# Reading substitutions in a nanobody against the NAS-39 CUB domain

The target is a CUB domain of the zinc metalloproteinase NAS-39 from Caenorhabditis elegans. The site lies mostly on its beta strands and mixes hydrophobic and charged side chains.

Target sequence: GGPIYANEGVIHSPKYPESYPPNSDCQWTIHVDENSQVAIEFVYFHLEQHKECIYDRLILTEGISKNSKKDGKEMSETFCGLIEKKTIVSKTNQISLRFFSDNSVQKTGFELRFTKE

Starting nanobody: QVQLVESGGGLVQPGGSLRLSCAASGFTLDNYDVGWFRQDPGKEREFVAALSSGGGSTAYADSVKGRFTISRDNAKNTLYLQMNNPKPEDTAVYYCARLLLLLGGEYSPNEKYWGQGTQVTVSS

Predicted structure:
């Protein structure tokens, strides 16, 4: 967890490749070189499925754009279920990841690879 | 060295059809999100169509939905845009590009990996 200053790396759910524990709350913030973007590749991703991802979920969040209000969240996207071969790119050189699991139904979790874009 | 080369542009009548091609070298098309943008002189580039890596999903601008079809031939490493029932407002230079899928779901062209374009003119 916590801040990561690197242009590439791998992030795993707790205990990966074993099932993640219940009641997890983990956070990472990735910082790559200035004037670059963070590319997040979903190498493996399997969380408890839900139509609105309100149980086990991974939330990706980036900061406020220059043209928006200072104190509002700008962009986030929430993921659950099974996701294959997807890469998502931030608009800036920073992106935050937060993983929650509830008290039941655990899956394998995730392996995410990040690189500078 | 990564290259994208568009071809197949030209003059087409309204209601006709035209197929654009984008030959890729230096990378495997199937491993990337790829797509088409278009631009009139002096204006911003406009998204036209995208095809996800692996070919699992497509996306189209509302203005072309139902008329244009994006596809790929992996054996030829070539991306296509089939333009059916073109309209005068489809007149533009068409570019293919590798795409970045931004957080939030929008596609952005990767500025390092796009071609020099092919002109499509729909007669009025």
């Amino acid at each position: 967890g916590g801040p990561i200053y690197a242009n590439e790396g791998v992030i795993h759910s707790p205990k990966y490749p074993e099932s993640y524990p219940p009641n997890s709350d983990c956070q990472w913030t990735i910082h790559v070189d200035e004037n670059s973007q963070v590319a997040i590749e979903f190498v493996y991703f399997h969380l408890e499925q839900h139509k609105e991802c309100i149980y086990d979920r991974l939330i990706l969040t980036e900061g406020i754009s220059k043209n928006s209000k200072k104190d509002g969240k700008e962009m986030s996207e929430t993921f659950c279920g099974l996701i294959e071969k997807k890469t998502i790119v931030s608009k800036t050189n920073q992106i935050s990841l937060r993983f929650f699991s509830d008290n039941s139904v655990q899956k394998t979790g995730f392996e995410l690879r990040f690189t500078k874009e | 060295q990564v290259q994208l080369v568009e071809s197949g542009g030209g003059l087409v009548q309204p209601g006709g059809s035209l197929r654009l091609s984008c030959a890729a070298s230096g990378f495997t098309l199937d491993n990337y999100d790829v797509g088409w943008f278009r631009q009139d002189p002096g204006k911003e580039r406009e998204f036209v169509a995208a095809l996800s890596s692996g070919g699992g999903s497509t996306a189209y601008a509302d203005s072309v939905k139902g008329r244009f079809t994006i596809s790929r031939d992996n054996a030829k490493n070539t991306l296509y845009l089939q333009m059916n029932n073109p309209k005068p407002e489809d007149t533009a230079v068409y570019y293919c590009a590798r795409l970045l899928l931004l957080l939030g779901g929008e596609y952005s062209p990767n500025e390092k990996y796009w071609g020099q374009g092919t002109q499509v003119t729909v007669s009025s």

Numbering runs sequentially along each chain and follows no antibody scheme. Every structure and binding outcome here comes from computation, not measurement.

The starting nanobody, our first working design, engages through its CDR3 loop. Its Leu100 rests on target Val89 and Glu117, and its Leu102 on target Val89 and Lys91. Binder Leu103 nestles among target Leu60, Thr61, Glu62, Met75, Glu77 and Ile88. The backbones of binder Leu101 and Leu103 hydrogen-bond to that of target Val89. All substitutions below are in the binder.

## p.Ser53Trp and p.Leu101Met

What do tryptophan at CDR2 position 53 and methionine at 101 do? The model finds this candidate far less likely to bind. Binder Ser53 only grazes target Lys85, and Leu101 bonds through its backbone. With no reliable pose for the replacements, contacts cannot explain the drop.

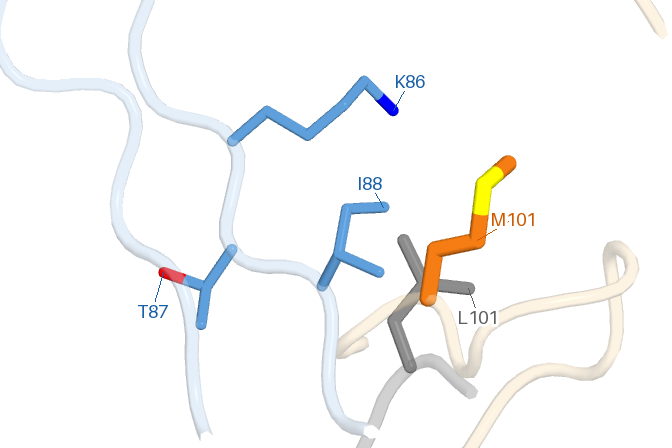
The p.Leu101Met substitution, with the old side chain gray, the new one orange, and target Lys86, Thr87 and Ile88 blue. In every panel, a dashed line is a polar contact in that particular model; only those that persist from model to model count as bonds in the text.

## p.Leu101Lys and p.Leu102Asp

How do lysine at 101 and aspartate at 102 fare? Predicted binding becomes much less likely. No dependable pose emerges, though a short carboxylate may be a poor replacement for leucine against target Val89 and Lys91.

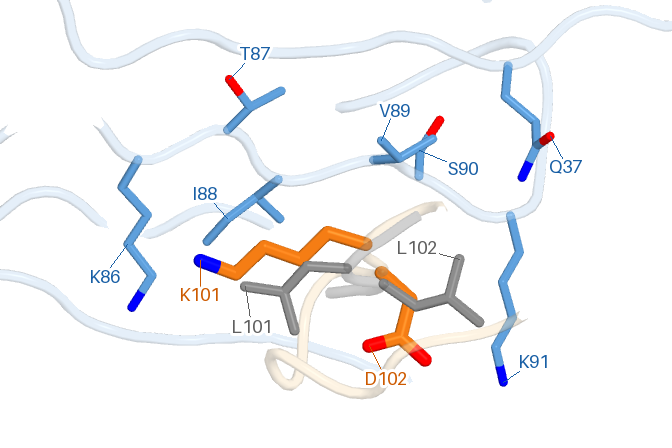
The p.Leu101Lys and p.Leu102Asp candidate laid onto the earlier pose, near target Ile88, Val89 and Lys91.

## p.Ser53Asp and p.Leu101Met

What if methionine at 101 comes with aspartate at 53? By the model, this candidate is less likely to bind, and its placement is uncertain. The drop is smaller than with tryptophan, suggesting that position 53, near target Lys85, tolerates bulk less well.

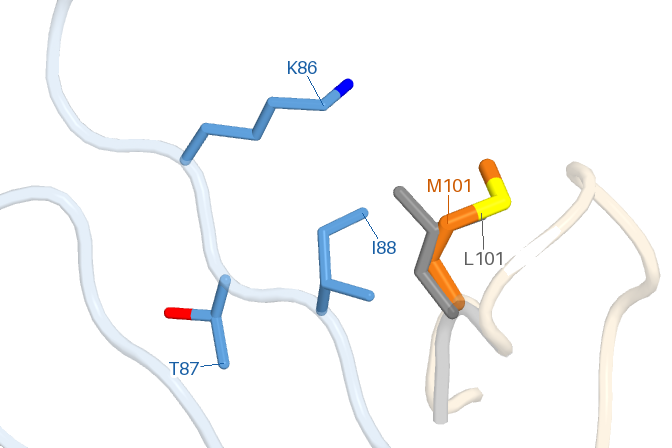
The p.Leu101Met substitution beside target Lys86, Thr87 and Ile88.

## p.Leu101Ser and p.Gly105Pro

What follows from serine at 101 and proline at 105? The computed likelihood of binding is about the same, so the working design stays. The pose changes: binder Ser101 touches target Ile88 in place of the backbone bond to Val89, and binder Pro105 loses glycine's faint contact with target Glu77.

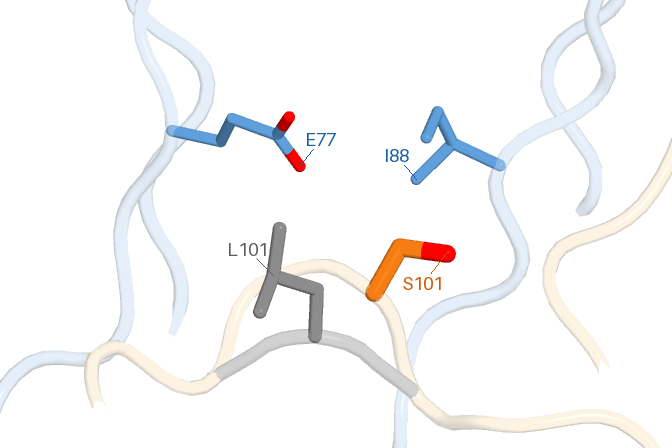
The p.Leu101Ser substitution near target Glu77 and Ile88, with the old binder laid onto the new pose.

## p.Leu100Gln and p.Leu103Ile

How does the loop take glutamine at 100 and isoleucine at 103? The model rates it less likely to bind and cannot place it firmly. Branching near the backbone may fit badly in the patch binder Leu103 fills, but polar glutamine beside target Val89 could also contribute.

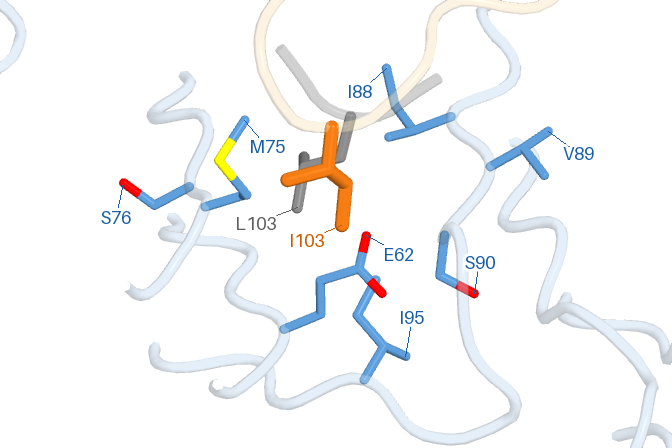
The p.Leu103Ile substitution among target Glu62, Met75, Ile88 and Ile95.

## p.Leu100Ile and p.Leu102Ile

What happens with isoleucine at both 100 and 102? Binding is predicted to be less likely. The pose is unresolved, but since hydrophobicity hardly changes, shape probably matters where these leucines meet target Val89.

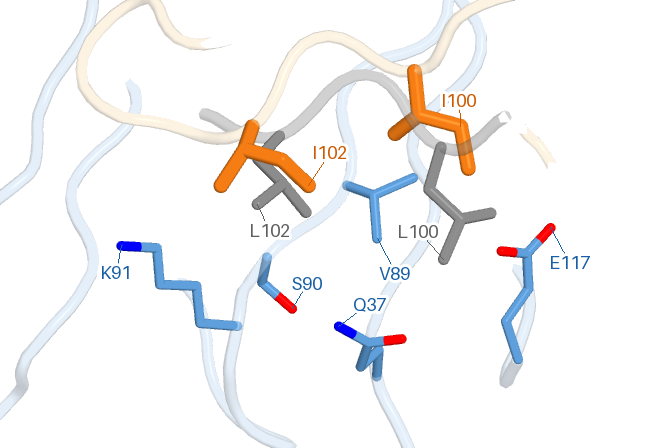
Substitutions p.Leu100Ile and p.Leu102Ile near target Val89, Lys91 and Glu117.

## p.Leu100Ala and p.Leu101Ile

And alanine at 100 with isoleucine at 101? This candidate is far less likely to bind, according to the model. Alanine may be too short to cover target Val89 and Glu117 as leucine does, although no trustworthy pose confirms this.

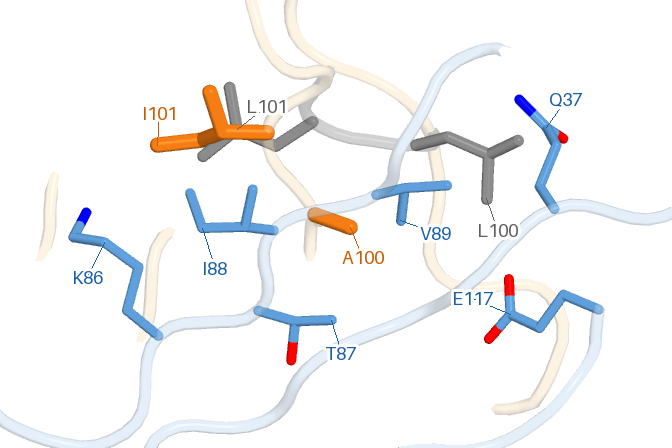
Substitutions p.Leu100Ala and p.Leu101Ile near target Ile88, Val89 and Glu117.

## p.Leu101Arg and p.Leu102Arg

What do arginines at 101 and 102 do? The model finds this candidate more likely to bind, and it becomes the working design. Binder Arg101 keeps the backbone bond to target Val89 and adds a salt bridge to target Glu77, despite the nearby positive charge of target Lys86. Binder Arg102 still lies against target Lys91 and now hydrogen-bonds to target Gln37 and the backbones of Val89 and Ser90.

Binder Leu103 gains target Ile95 but loses its contact with Glu77 and its bond to Val89, while binder Leu100 leaves target Glu117. Arginine's long stem and hydrogen-bonding tip plausibly outweigh these losses, though neither substitution can be credited alone.

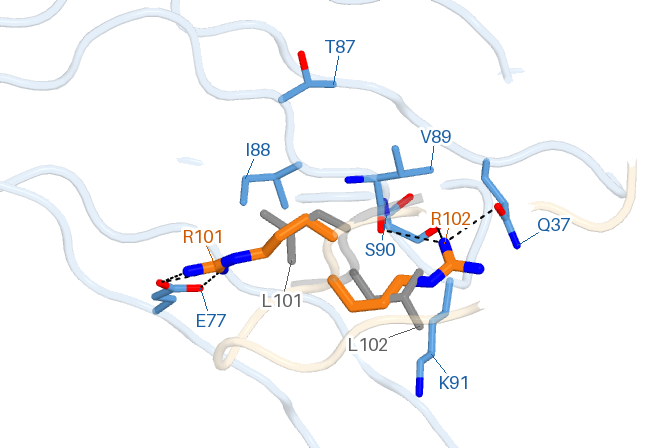
Substitutions p.Leu101Arg and p.Leu102Arg with target Gln37, Glu77, Val89, Ser90 and Lys91.

## p.Leu100Tyr and p.Gly104Gln

How do tyrosine at 100 and glutamine at 104 fare? Predicted binding becomes more likely, and both join the arginines in the working design. Binder Tyr100 keeps leucine's contact with target Val89 and also leans on and hydrogen-bonds to target Glu117. Binder Gln104 retains glycine's backbone bond to target Glu77, adding contact with target Met75 and a hydrogen bond to the Ser76 backbone. Either addition could explain the gain, which comes even as binder Leu103 leaves target Ile95.

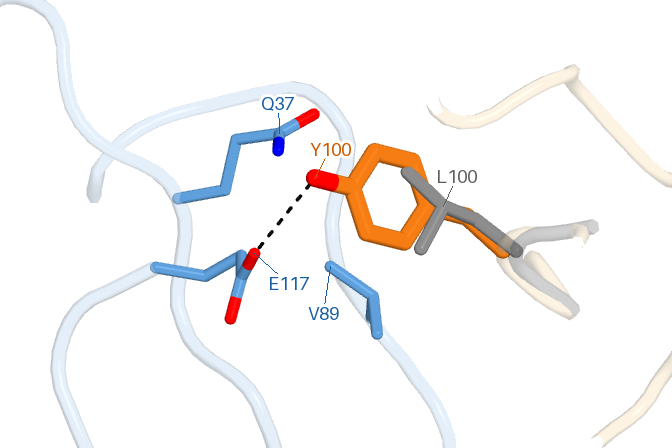
The p.Leu100Tyr substitution with target Gln37, Val89 and Glu117.

## p.Tyr100Trp and p.Arg102Ser

What about tryptophan at 100 and serine at 102? The model judges binding far less likely and settles on no pose. Tryptophan lacks tyrosine's hydroxyl for target Glu117, and serine probably cannot reach all of arginine's partners.

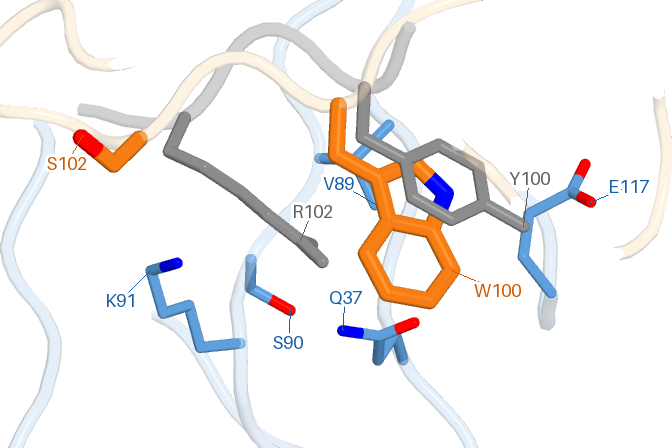
Substitutions p.Tyr100Trp and p.Arg102Ser near target Gln37, Val89, Lys91 and Glu117.

## p.Tyr100Asp and p.Glu106His

What comes of aspartate at 100 and histidine at 106? The candidate is predicted to be much less likely to bind. Binder Asp100 touches target Val89 but loses Glu117, perhaps through charge repulsion. Binder His106 gives up glutamate's salt bridge to target Lys91, and binder Arg102 loses target Gln37 and Lys91. New contacts, binder Tyr32 against target Thr87 and a salt bridge from binder Arg98 to target Glu117, apparently fail to compensate.

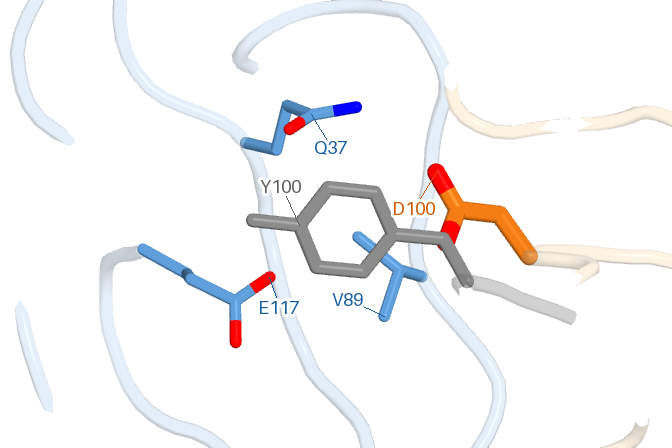
The p.Tyr100Asp substitution with target Gln37, Val89 and Glu117.

## p.Asn31Ser and p.Arg102Tyr

How do serine at CDR1 position 31 and tyrosine at 102 compare? They make binding less likely, by the model. Neither residue at 31 holds a lasting target contact. Binder Tyr102 lies against target Val89, Ser90 and Lys91 without arginine's hydrogen bonds, the probable cost, even though binder Ser53 gains contact with target Lys85.

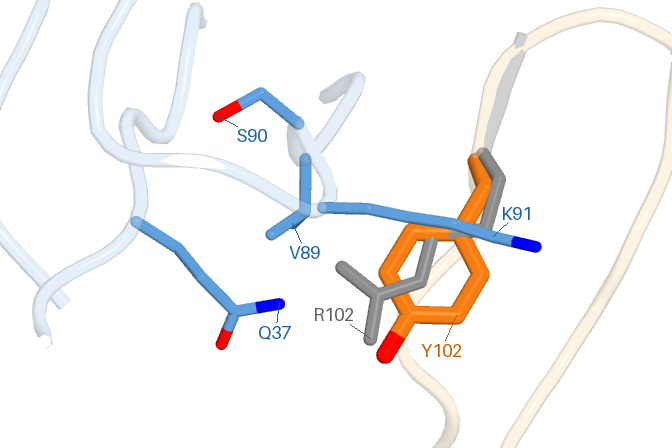
The p.Arg102Tyr substitution with target Gln37, Val89, Ser90 and Lys91.

## p.Gly54Ala and p.Tyr100Gln

What if position 54 becomes alanine and 100 becomes glutamine? Modelled binding is far less likely. Binder Ala54 brushes target Lys85 as glycine does, and binder Gln100 keeps both the contact with target Val89 and the bond to Glu117. Only the packing against Glu117 disappears, so the contacts explain little of so large a drop.

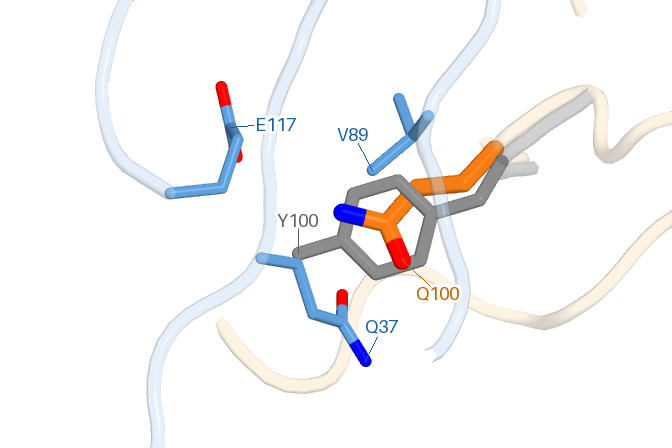
The p.Tyr100Gln substitution with target Gln37, Val89 and Glu117.

## p.Arg102Leu and p.Gln104Gly

What does restoring leucine at 102 and glycine at 104 do? It leaves the candidate much less likely to bind, in the model's view. Binder Leu102 touches target Val89 and Lys91 without hydrogen bonds, and binder Gly104 loses target Met75 and Ser76. These losses seem to outweigh the regained backbone bond between binder Leu103 and target Val89.

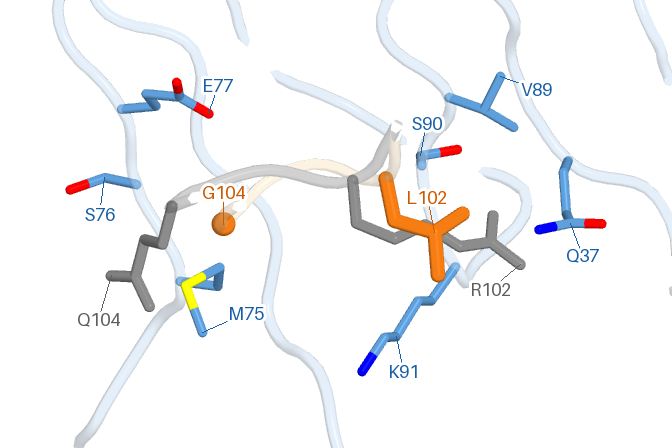
Substitutions p.Arg102Leu and p.Gln104Gly near target Gln37, Met75, Ser76 and Val89.

## p.Arg101Leu and p.Arg102Leu

And if both arginines return to leucine? The prediction is that binding is far less likely, with no credible pose. Binder Tyr100 and Gln104 apparently cannot make up for the arginines' polar links to target Glu77, Gln37 and the backbone around Ser90.

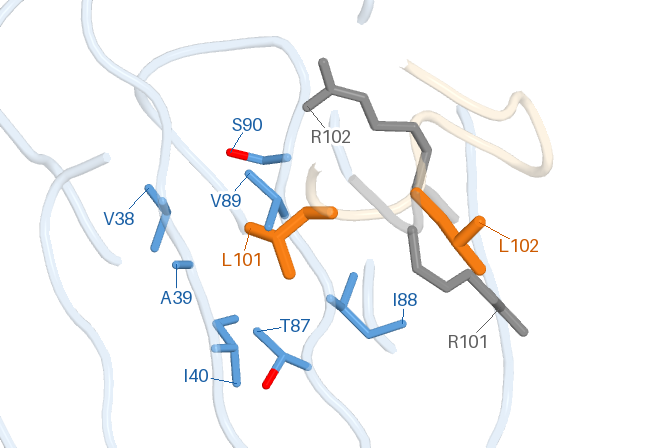
The p.Arg101Leu and p.Arg102Leu candidate laid onto the earlier pose, near target Thr87, Ile88, Val89 and Ser90.

## p.Arg101Phe and p.Gln104Asn

What results from phenylalanine at 101 and asparagine at 104? The model considers this candidate far less likely to bind and leaves its position uncertain. Phenylalanine cannot form a salt bridge with target Glu77, and asparagine may fall short of target Met75 and Ser76.

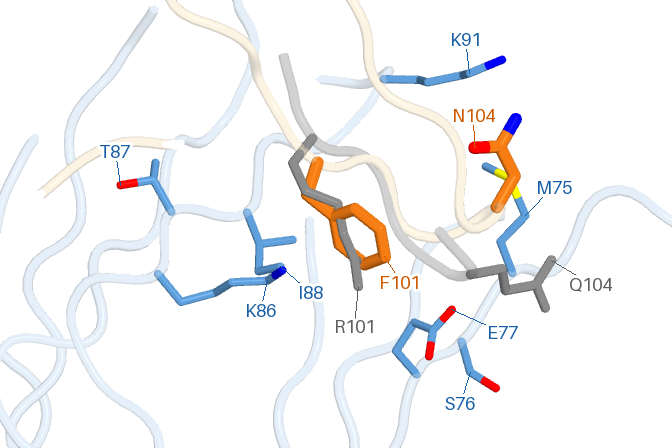
Substitutions p.Arg101Phe and p.Gln104Asn near target Met75, Ser76, Glu77 and Ile88.

## The design with p.Leu100Tyr, p.Leu101Arg, p.Leu102Arg and p.Gly104Gln

The best design overall carries these four substitutions. By the model, it is far more likely to bind than the start, and its interface is confidently predicted.

Final nanobody: QVQLVESGGGLVQPGGSLRLSCAASGFTLDNYDVGWFRQDPGKEREFVAALSSGGGSTAYADSVKGRFTISRDNAKNTLYLQMNNPKPEDTAVYYCARLYRRLQGEYSPNEKYWGQGTQVTVSS

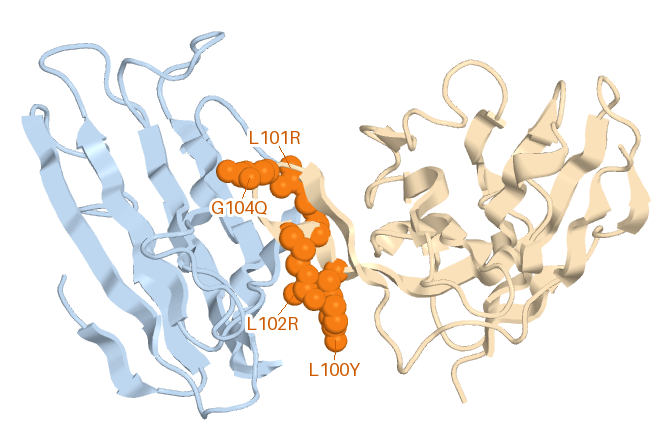
The whole final complex, with the target pale blue, the binder pale orange and the substituted side chains as orange spheres.

## What this target wants

The predictions favor a CDR3 that combines packing with polar contacts. At binder position 100, tyrosine covers target Val89 and bonds to Glu117. At 101, arginine pairs with target Glu77 while its backbone holds target Val89. At 102, arginine reaches target Gln37 and the backbones of Val89 and Ser90. Binder Leu103 fills the patch around target Leu60, Met75 and Ile88, and binder Gln104 spans target Met75 to Glu77. At the edges, binder Glu106 pairs with target Lys91, and binder Ser53 bonds to the backbone of target Lys85.

The predictions disfavor replacing the tyrosine with aspartate, glutamine or tryptophan, trading the arginines for hydrophobic or short residues, shortening 104, and placing isoleucine at 103 or tryptophan at 53. Because substitutions come in pairs, these single-position preferences remain inferences.